The target was sterol carrier protein 2, a small lipid-binding protein from mosquitoes of the Culex pipiens complex. Its site combined helices, a strand and loops into a hydrophobic patch with a largely acidic rim.

Target sequence: MSLKSDEVFAKIAKRLENIDPANRQVQQVYKFRITKDGKVVKNWVMDLKAVKLTESDGDAEATLIMDDEIMFAIGTGAMPAKEAMAQDKMEVEGQVELIFLLEPFIASLK

Starting minibinder, 89 residues: SEEAAREFRRILMDAIRDFVPELKGLRGKHEAYIEAAVREWAEAHRGEGVSEADLHRERQRLRNRILARLFDEFEEMPARVLRDFLRAQ

The two are predicted to dock like this:
């Protein structure tokens, strides 16, 4: 299935190819569950310990759940993550505090 | 100066890294608050037929409010660190 958020995850994958593993600042495992019409249509695991992005419903320390268009808006800078949370457009599960380590990384995707 | 800018960025990154462990220490309190509030909410709505989906939505709503307030604090951090750094110069 082709999703708007696929463009964002392609940028993430490209960014991860350029990270020097010896100089990693964030070493956490995040999962993104992308929904459409309330149903999960795709899962991504961003493993910053292995510096790898995979399309899978694997294990993660923190999971972010949001609609495809919300992920696209956040990833392109059109919507701040705080706004998505305030409007109940995003859910976070697990070690939720880890999202604050992720924020500078997501901001750098522009 | 170039050295001052590097020092500021280092101090800011340290502050961000300290913020996350502090929040990790509070996670249990936040989740305990959420569970207690959801239980109270469910009791108040007992006669209306509360589903598991309703409980999930209320749990996530409360978590989102906590996280939004933490984002406000996080967003103020660079300005606070900069002011302290400039004052120390």
């Amino acid at each position: 299935m082709s999703l708007k958020s696929d463009e964002v995850f392609a940028k993430i994958a490209k960014r991860l190819e350029n990270i020097d593993p010896a100089n990693r600042q964030v070493q956490q495992v995040y999962k993104f569950r992308i929904t459409k019409d309330g149903k999960v249509v795709k899962n991504w695991v961003m493993d910053l310990k292995a510096v790898k992005l995979t399309e899978s419903d694997g294990d993660a320390e923190a999971t972010l759940i949001m609609d495809d268009e919300i992920m696209f808006a956040i990833g392109t800078g059109a919507m701040p993550a705080k706004e998505a949370m305030a409007q109940d457009k995003m859910e976070v599960e697990g070690q939720v505090e880890l999202i604050f380590l992720l924020e500078p990384f997501i901001a750098s995707l522009k | 100066s170039e050295e001052a800018a590097r020092e500021f960025r280092r101090i800011l990154m340290d502050a961000i890294r300290d913020f996350v462990p502090e929040l990790k220490g509070l996670r249990g309190k936040h989740e305990a608050y959420i569970e207690a509030a959801v239980r109270e909410w469910a009791e108040a709505h007992r006669g209306e037929g509360v589903s598991e989906a309703d409980l999930h939505r209320e749990r996530q709503r409360l978590r989102n409010r906590i996280l939004a307030r933490l984002f406000d604090e996080f967003e103020e951090m660079p300005a606070r660190v900069l002011r302290d750094f400039l004052r120390a110069q």

The binder's first two helices covered target Met85, Ile99, Phe100 and Leu101, with target Lys82, Asp88, Glu91, Glu97 and Glu103 around them. All structures were computed, and each outcome reflects a prediction model's interface score rather than a measurement.

## Design 1

Mutating binder glutamine 60 to histidine and arginine 65 to valine, both in helix 2, gave a large predicted loss against the start. Gln60 had rested against target Glu91, while Arg65 had bonded to target Asp88 and the Met85 backbone. Valine can make neither bond, which may explain why the binder could not be placed reliably.

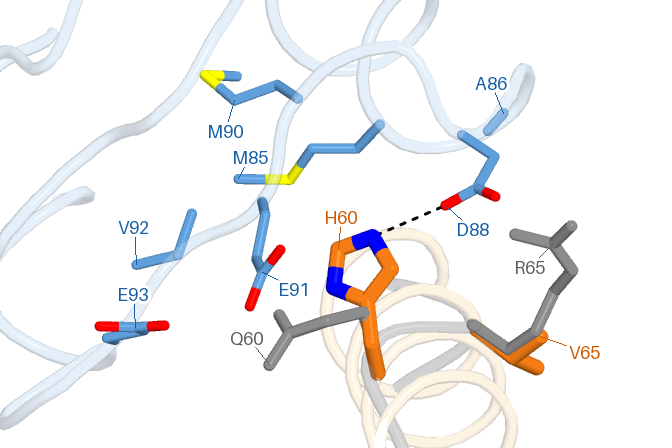
Glutamine 60 to histidine and arginine 65 to valine near target Asp88 and Glu91, with old side chains gray, new ones orange and target residues blue. The close-ups each come from a single predicted structure, whose polar contacts are dashed; the description keeps to bonds found in a majority of the models.

## Design 2

Valine 20 to proline, histidine 56 to arginine, asparagine 64 to arginine and phenylalanine 71 to isoleucine were together far inferior by the score. The docking became uncertain. Proline may have distorted helix 1, and isoleucine lacks the ring that had spanned target Met85, Ile99 and Phe100.

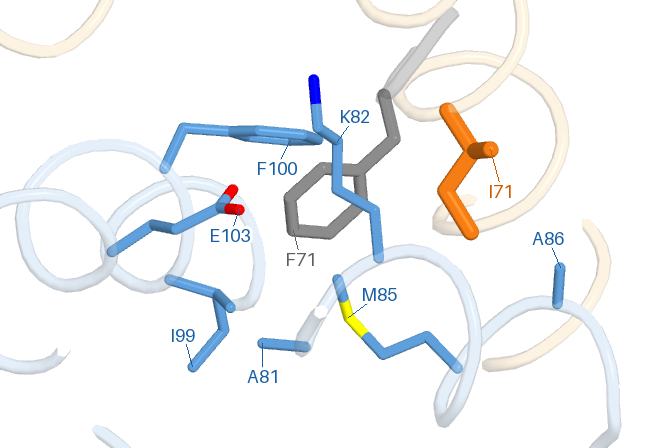
Phenylalanine 71 to isoleucine among target Met85, Ile99 and Phe100.

## Design 3

Lysine 24 to glutamine, arginine 65 to methionine and phenylalanine 74 to leucine brought a large predicted loss. Gln24 still touched target Glu97, but neutral Met65 lost arginine's bonds to target Met85 and Asp88. Leu74 kept target Phe100 without reaching Glu103, and binder Phe19 also lost its contact with Phe100.

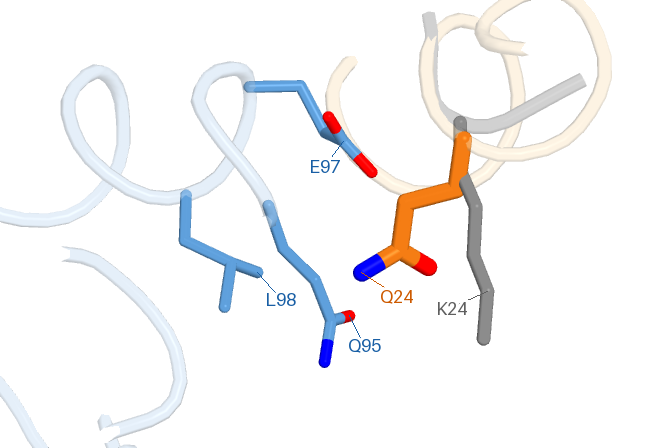
Lysine 24 to glutamine beside target Glu97.

## Design 4

Valine 20 to isoleucine, lysine 24 to glutamine, arginine 63 to lysine and arginine 65 to lysine were far inferior by the score. Ile20 kept valine's contacts, while Gln24 and Lys63 gained hydrogen bonds to target Glu97 and the Val92 backbone, respectively. Lys65, however, lost hold of the target, suggesting that positive charge alone could not replace arginine's branched head.

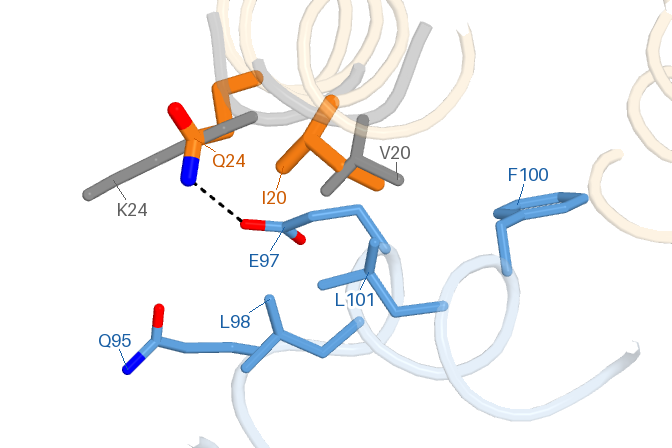
Valine 20 to isoleucine and lysine 24 to glutamine near target Glu97 and Leu101.

## Design 5

Leucine 70 to methionine with phenylalanine 71 to lysine produced a large predicted loss. Both original helix 2 residues had lain against target Phe100, and no dependable complex emerged without them. Burying a charge in place of the ring was plausibly the greater cost.

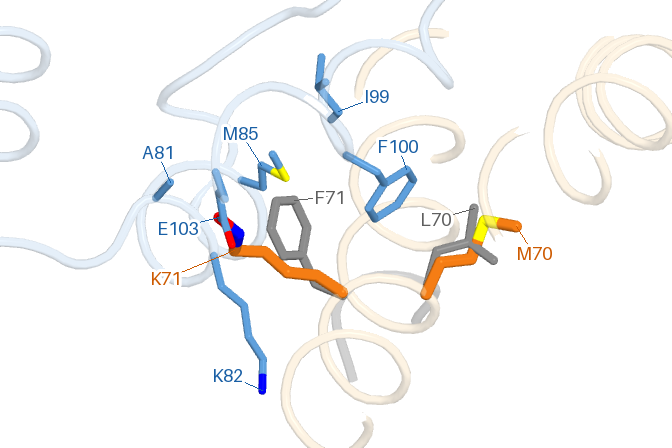
Phenylalanine 71 to lysine and leucine 70 to methionine near target Phe100.

## Design 6

Valine 20 to alanine and leucine 70 to arginine were inferior by the score. Ala20 still met target Glu97 and Leu101, and Arg70 still met target Phe100. The unchanged partners left the loss unexplained, although alanine offers less hydrophobic surface.

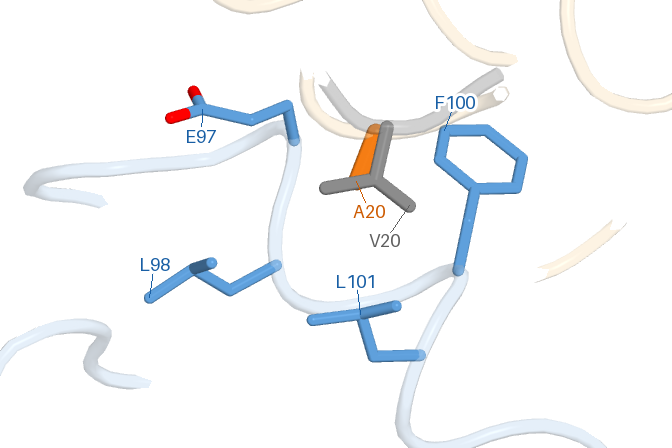
Valine 20 to alanine beside target Glu97 and Leu101.

## Design 7

Arginine 17 to glutamine, lysine 24 to alanine and isoleucine 66 to valine left the score about level and were not kept. Gln17 gave up a hydrogen bond to target Gln25, Ala24 retained contact with target Glu97, and position 66 stayed off the interface. Neither long basic side chain seemed essential.

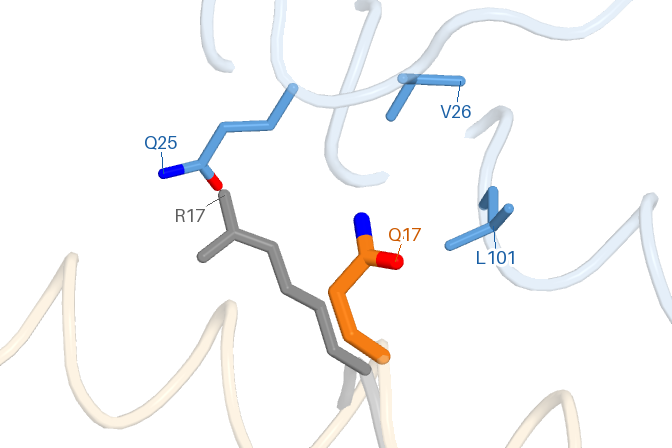
Arginine 17 to glutamine near target Gln25, Val26 and Leu101.

## Design 8

Valine 20 to phenylalanine, asparagine 64 to aspartate, phenylalanine 71 to arginine and phenylalanine 74 to leucine gave a large predicted loss. The binder's placement was unresolved. Asn64 had hydrogen-bonded to target Asp88 and the Met85 and Met90 backbones; aspartate lacks its donor group and could repel Asp88. Two rings beside target Phe100 also disappeared.

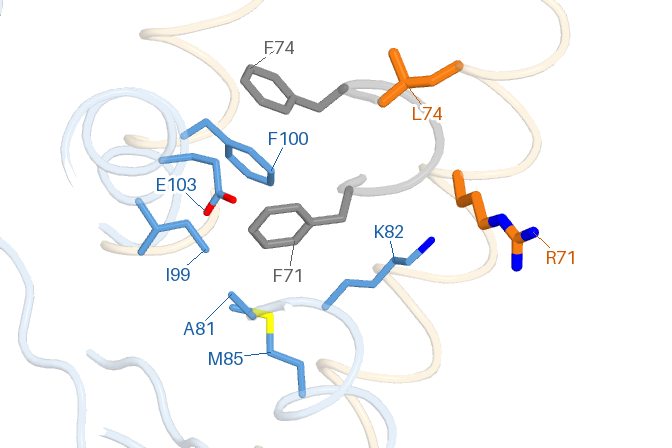
Phenylalanine 71 to arginine and phenylalanine 74 to leucine, overlaid on the earlier design's pose, near target Phe100 and Glu103.

## Design 9

Leucine 23 to alanine, leucine 67 to phenylalanine, alanine 68 to tryptophan and glutamate 75 to valine proved far inferior by the score. No trustworthy arrangement was found. The new rings may have crowded the area where Leu67 had fitted against target Met85, Val92 and Ile99, and Val75 could not keep the salt bridge to target Lys82.

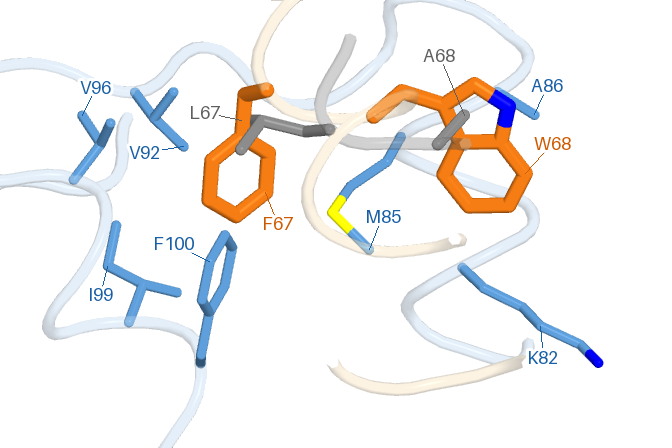
Leucine 67 to phenylalanine and alanine 68 to tryptophan near target Lys82, Met85 and Val92.

## Design 10

Arginine 17 to glutamate, phenylalanine 19 to methionine, phenylalanine 71 to leucine and phenylalanine 74 to leucine led to a large predicted loss. All three rings had contacted target Phe100. The new contacts were uncertain, but flexible or branched replacements may have covered it less well.

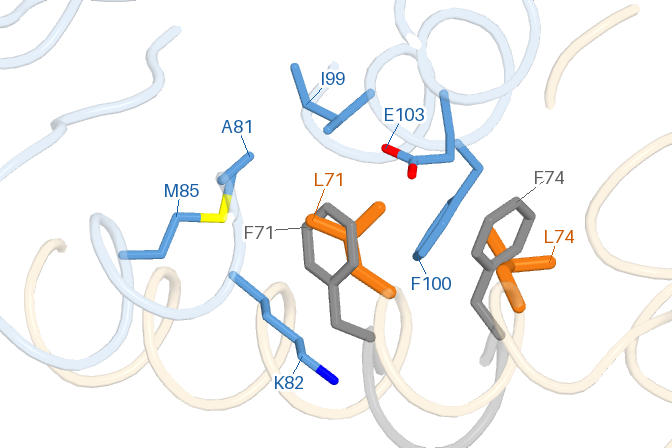
Phenylalanine 71 to leucine and phenylalanine 74 to leucine near target Phe100.

## Design 11

Arginine 27 to lysine and arginine 65 to glutamate were far inferior by the score. The arginines had formed salt bridges with target Glu97 and Asp88, respectively. The model did not settle on a complex, possibly because Glu65 set one acid against another.

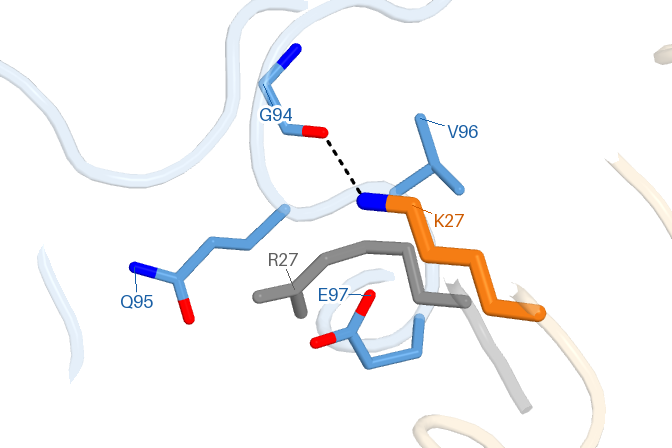
Arginine 27 to lysine near target Gln95 and Glu97.

## Design 12

Glutamine 60 to valine, asparagine 64 to tyrosine and phenylalanine 71 to glutamine yielded a large predicted loss. The binding mode was unclear. Tyrosine was probably too bulky for Asn64's hydrogen bond network, while glutamine offered little cover for the target's hydrophobic patch.

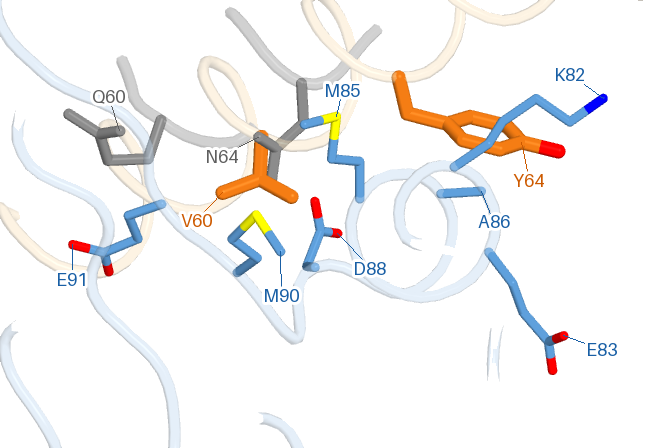
Asparagine 64 to tyrosine and glutamine 60 to valine, overlaid on the earlier design's pose, near target Met85, Asp88 and Glu91.

## Design 13

With histidine 56 to phenylalanine and arginine 61 to lysine, the binder was far inferior by the score. His56 had hydrogen-bonded to target Glu91, and Arg61 had leaned on target Asp88. Phenylalanine cannot make that bond, though the unreliable docking left the cause open.

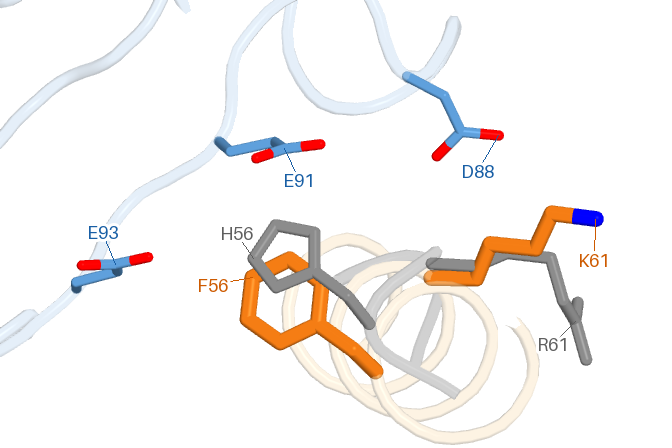
Histidine 56 to phenylalanine and arginine 61 to lysine near target Asp88 and Glu91.

## Design 14

Leucine 23 to isoleucine, arginine 63 to alanine and leucine 70 to glutamate caused a large predicted loss. Both leucines had touched target Phe100, whereas Arg63 had only grazed the target. The complex was poorly defined; a more negative binder may have suited the acidic rim badly.

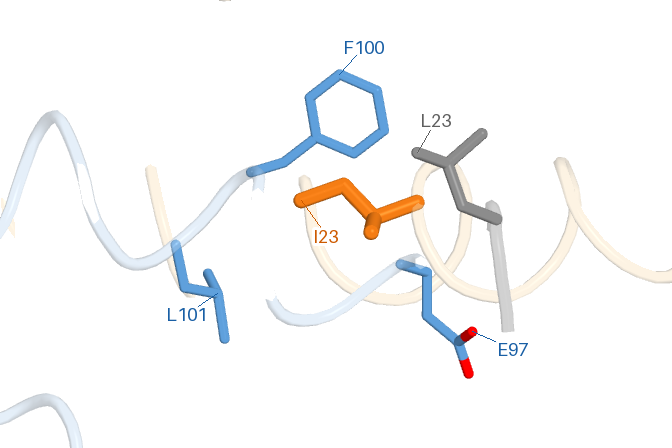
Leucine 23 to isoleucine near target Glu97 and Phe100.

## Design 15

Arginine 27 to lysine, glutamine 60 to alanine, leucine 67 to arginine and leucine 70 to lysine came out far inferior by the score. The binder had no convincing placement. One likely burden was the charge introduced where Leu67 had nestled among target Met85, Val92 and Ile99.

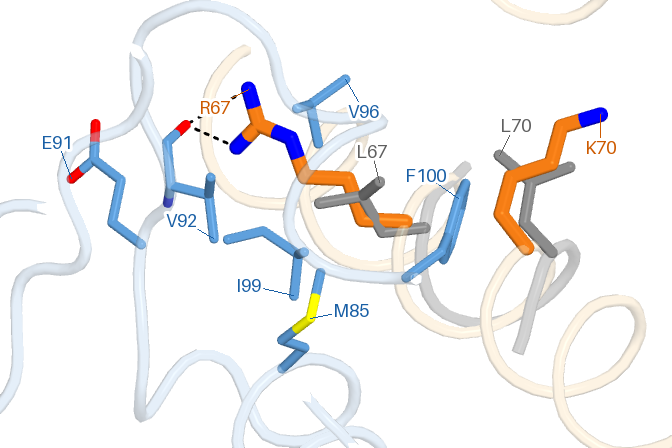
Leucine 67 to arginine and leucine 70 to lysine near target Val92, Ile99 and Phe100.

## Design 16

Leucine 70 to glutamine and phenylalanine 71 to tyrosine were superior by the score, and this replaced the start as the best design so far. Gln70 stayed against target Phe100. Tyr71 kept all the ring's contacts and added a hydrogen bond to target Glu103. A hydroxyl reaching the acidic rim could explain the gain, although neither mutation was tested alone.

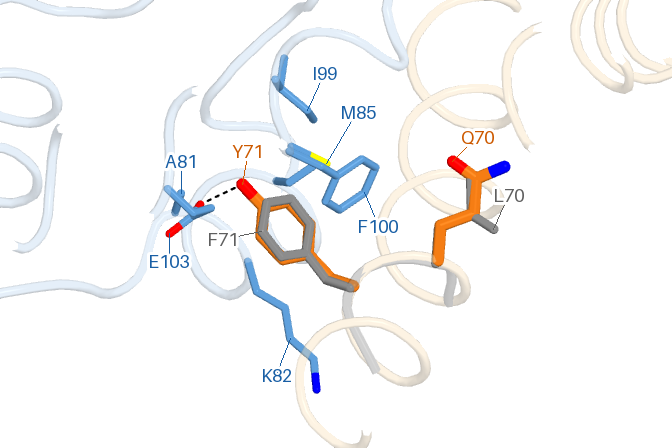
Phenylalanine 71 to tyrosine and leucine 70 to glutamine near target Phe100 and Glu103.

## Design 17

Added to design 16, lysine 24 to alanine, glycine 25 to glutamate, glutamine 60 to valine and glutamate 76 to alanine gave a predicted gain and were kept. Ala24 and Val60 preserved contacts with target Glu97 and Glu91, while binder positions 25 and 76 made no lasting contact. Binder Met13 gained target Gln25, and binder Leu67 lost target Ile99. These shifts did not clearly explain the gain; replacing glycine may have steadied helix 1.

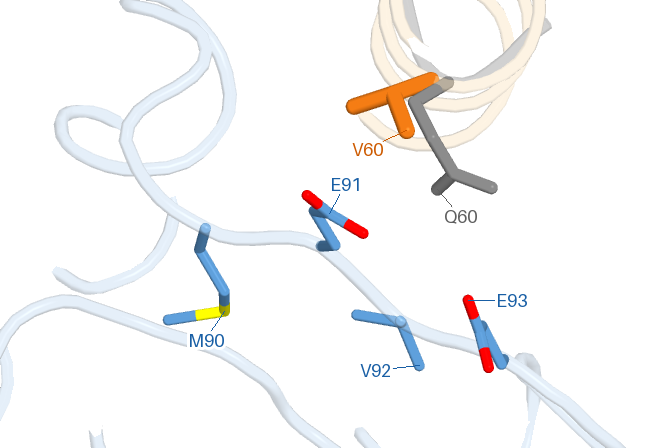
Glutamine 60 to valine beside target Glu91.

## Design 18

Arginine 17 to histidine, proline 21 to alanine and glycine 47 to alanine were superior by the score to design 17 and were carried forward. Arg17 had hydrogen-bonded to target Gln25; His17 bonded to that residue's backbone and also lay against target Leu101. Binder Met13 reached target Pro104. Both alanines sat outside the interface but may have helped, since alanine favors helices more than proline or glycine does.

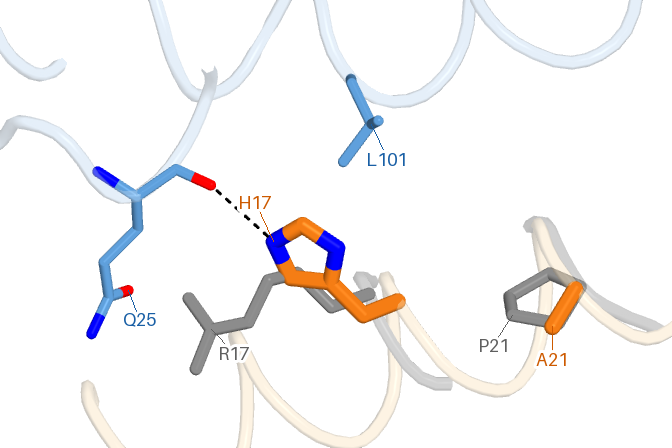
Arginine 17 to histidine and proline 21 to alanine near target Gln25 and Leu101.

## Design 19

Aspartate 54 to glutamate and isoleucine 66 to valine were comparable by the score to design 18 and were not kept. Neither helix 2 position engaged the target steadily before or after these conservative changes, though binder Arg27 lost its packing against target Glu97.

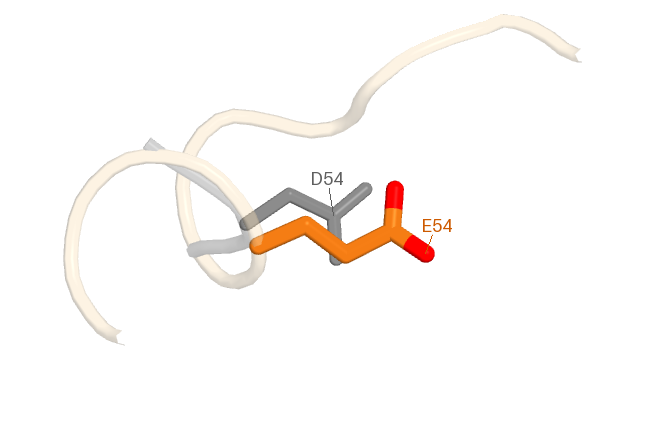
Aspartate 54 to glutamate, with no target residue close enough to draw.

## What the predictions favored

Design 18 was the best overall and far superior to the start by the score, combining the mutations of designs 16, 17 and 18 in a confidently predicted interface.

Final sequence: SEEAAREFRRILMDAIHDFVAELAELRGKHEAYIEAAVREWAEAHRAEGVSEADLHRERVRLRNRILARQYDEFEAMPARVLRDFLRAQ

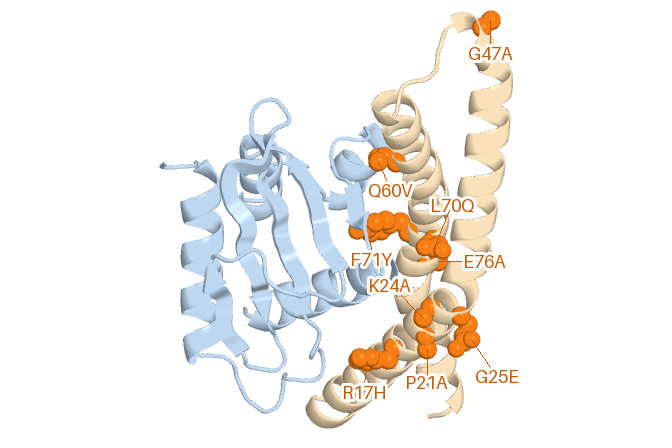
The final complex, with the target pale blue, the binder pale orange and side chains that differ from the start as orange spheres.

The predictions favored an aromatic ring at binder position 71, with tyrosine covering target Met85, Ile99 and Phe100 while bonding to Glu103. Binder Leu67 filled the neighboring hydrophobic surface, and Phe19, Val20, Leu23 and Phe74 surrounded target Phe100. Position 70 accepted neutral glutamine, and positions 24 and 60 accepted small nonpolar residues.

At the rim, the favored binder offered polar partners: His17 for target Gln25, Arg27 for Glu97, His56 for Glu91, Asn64 for Asp88 and the nearby backbone, and Asp72 and Glu75 for Lys82. Binder Arg65 also appeared worth keeping, since every design replacing it suffered a large predicted loss, although it was not among the final contacts.

The predictions disfavored designs with a nonaromatic residue at binder position 71, charge at 67 or 70, bulky rings at 64, 67 or 68, an acid facing target Asp88, or proline at binder position 20. Because mutations always came in groups, each of these preferences remained an inference.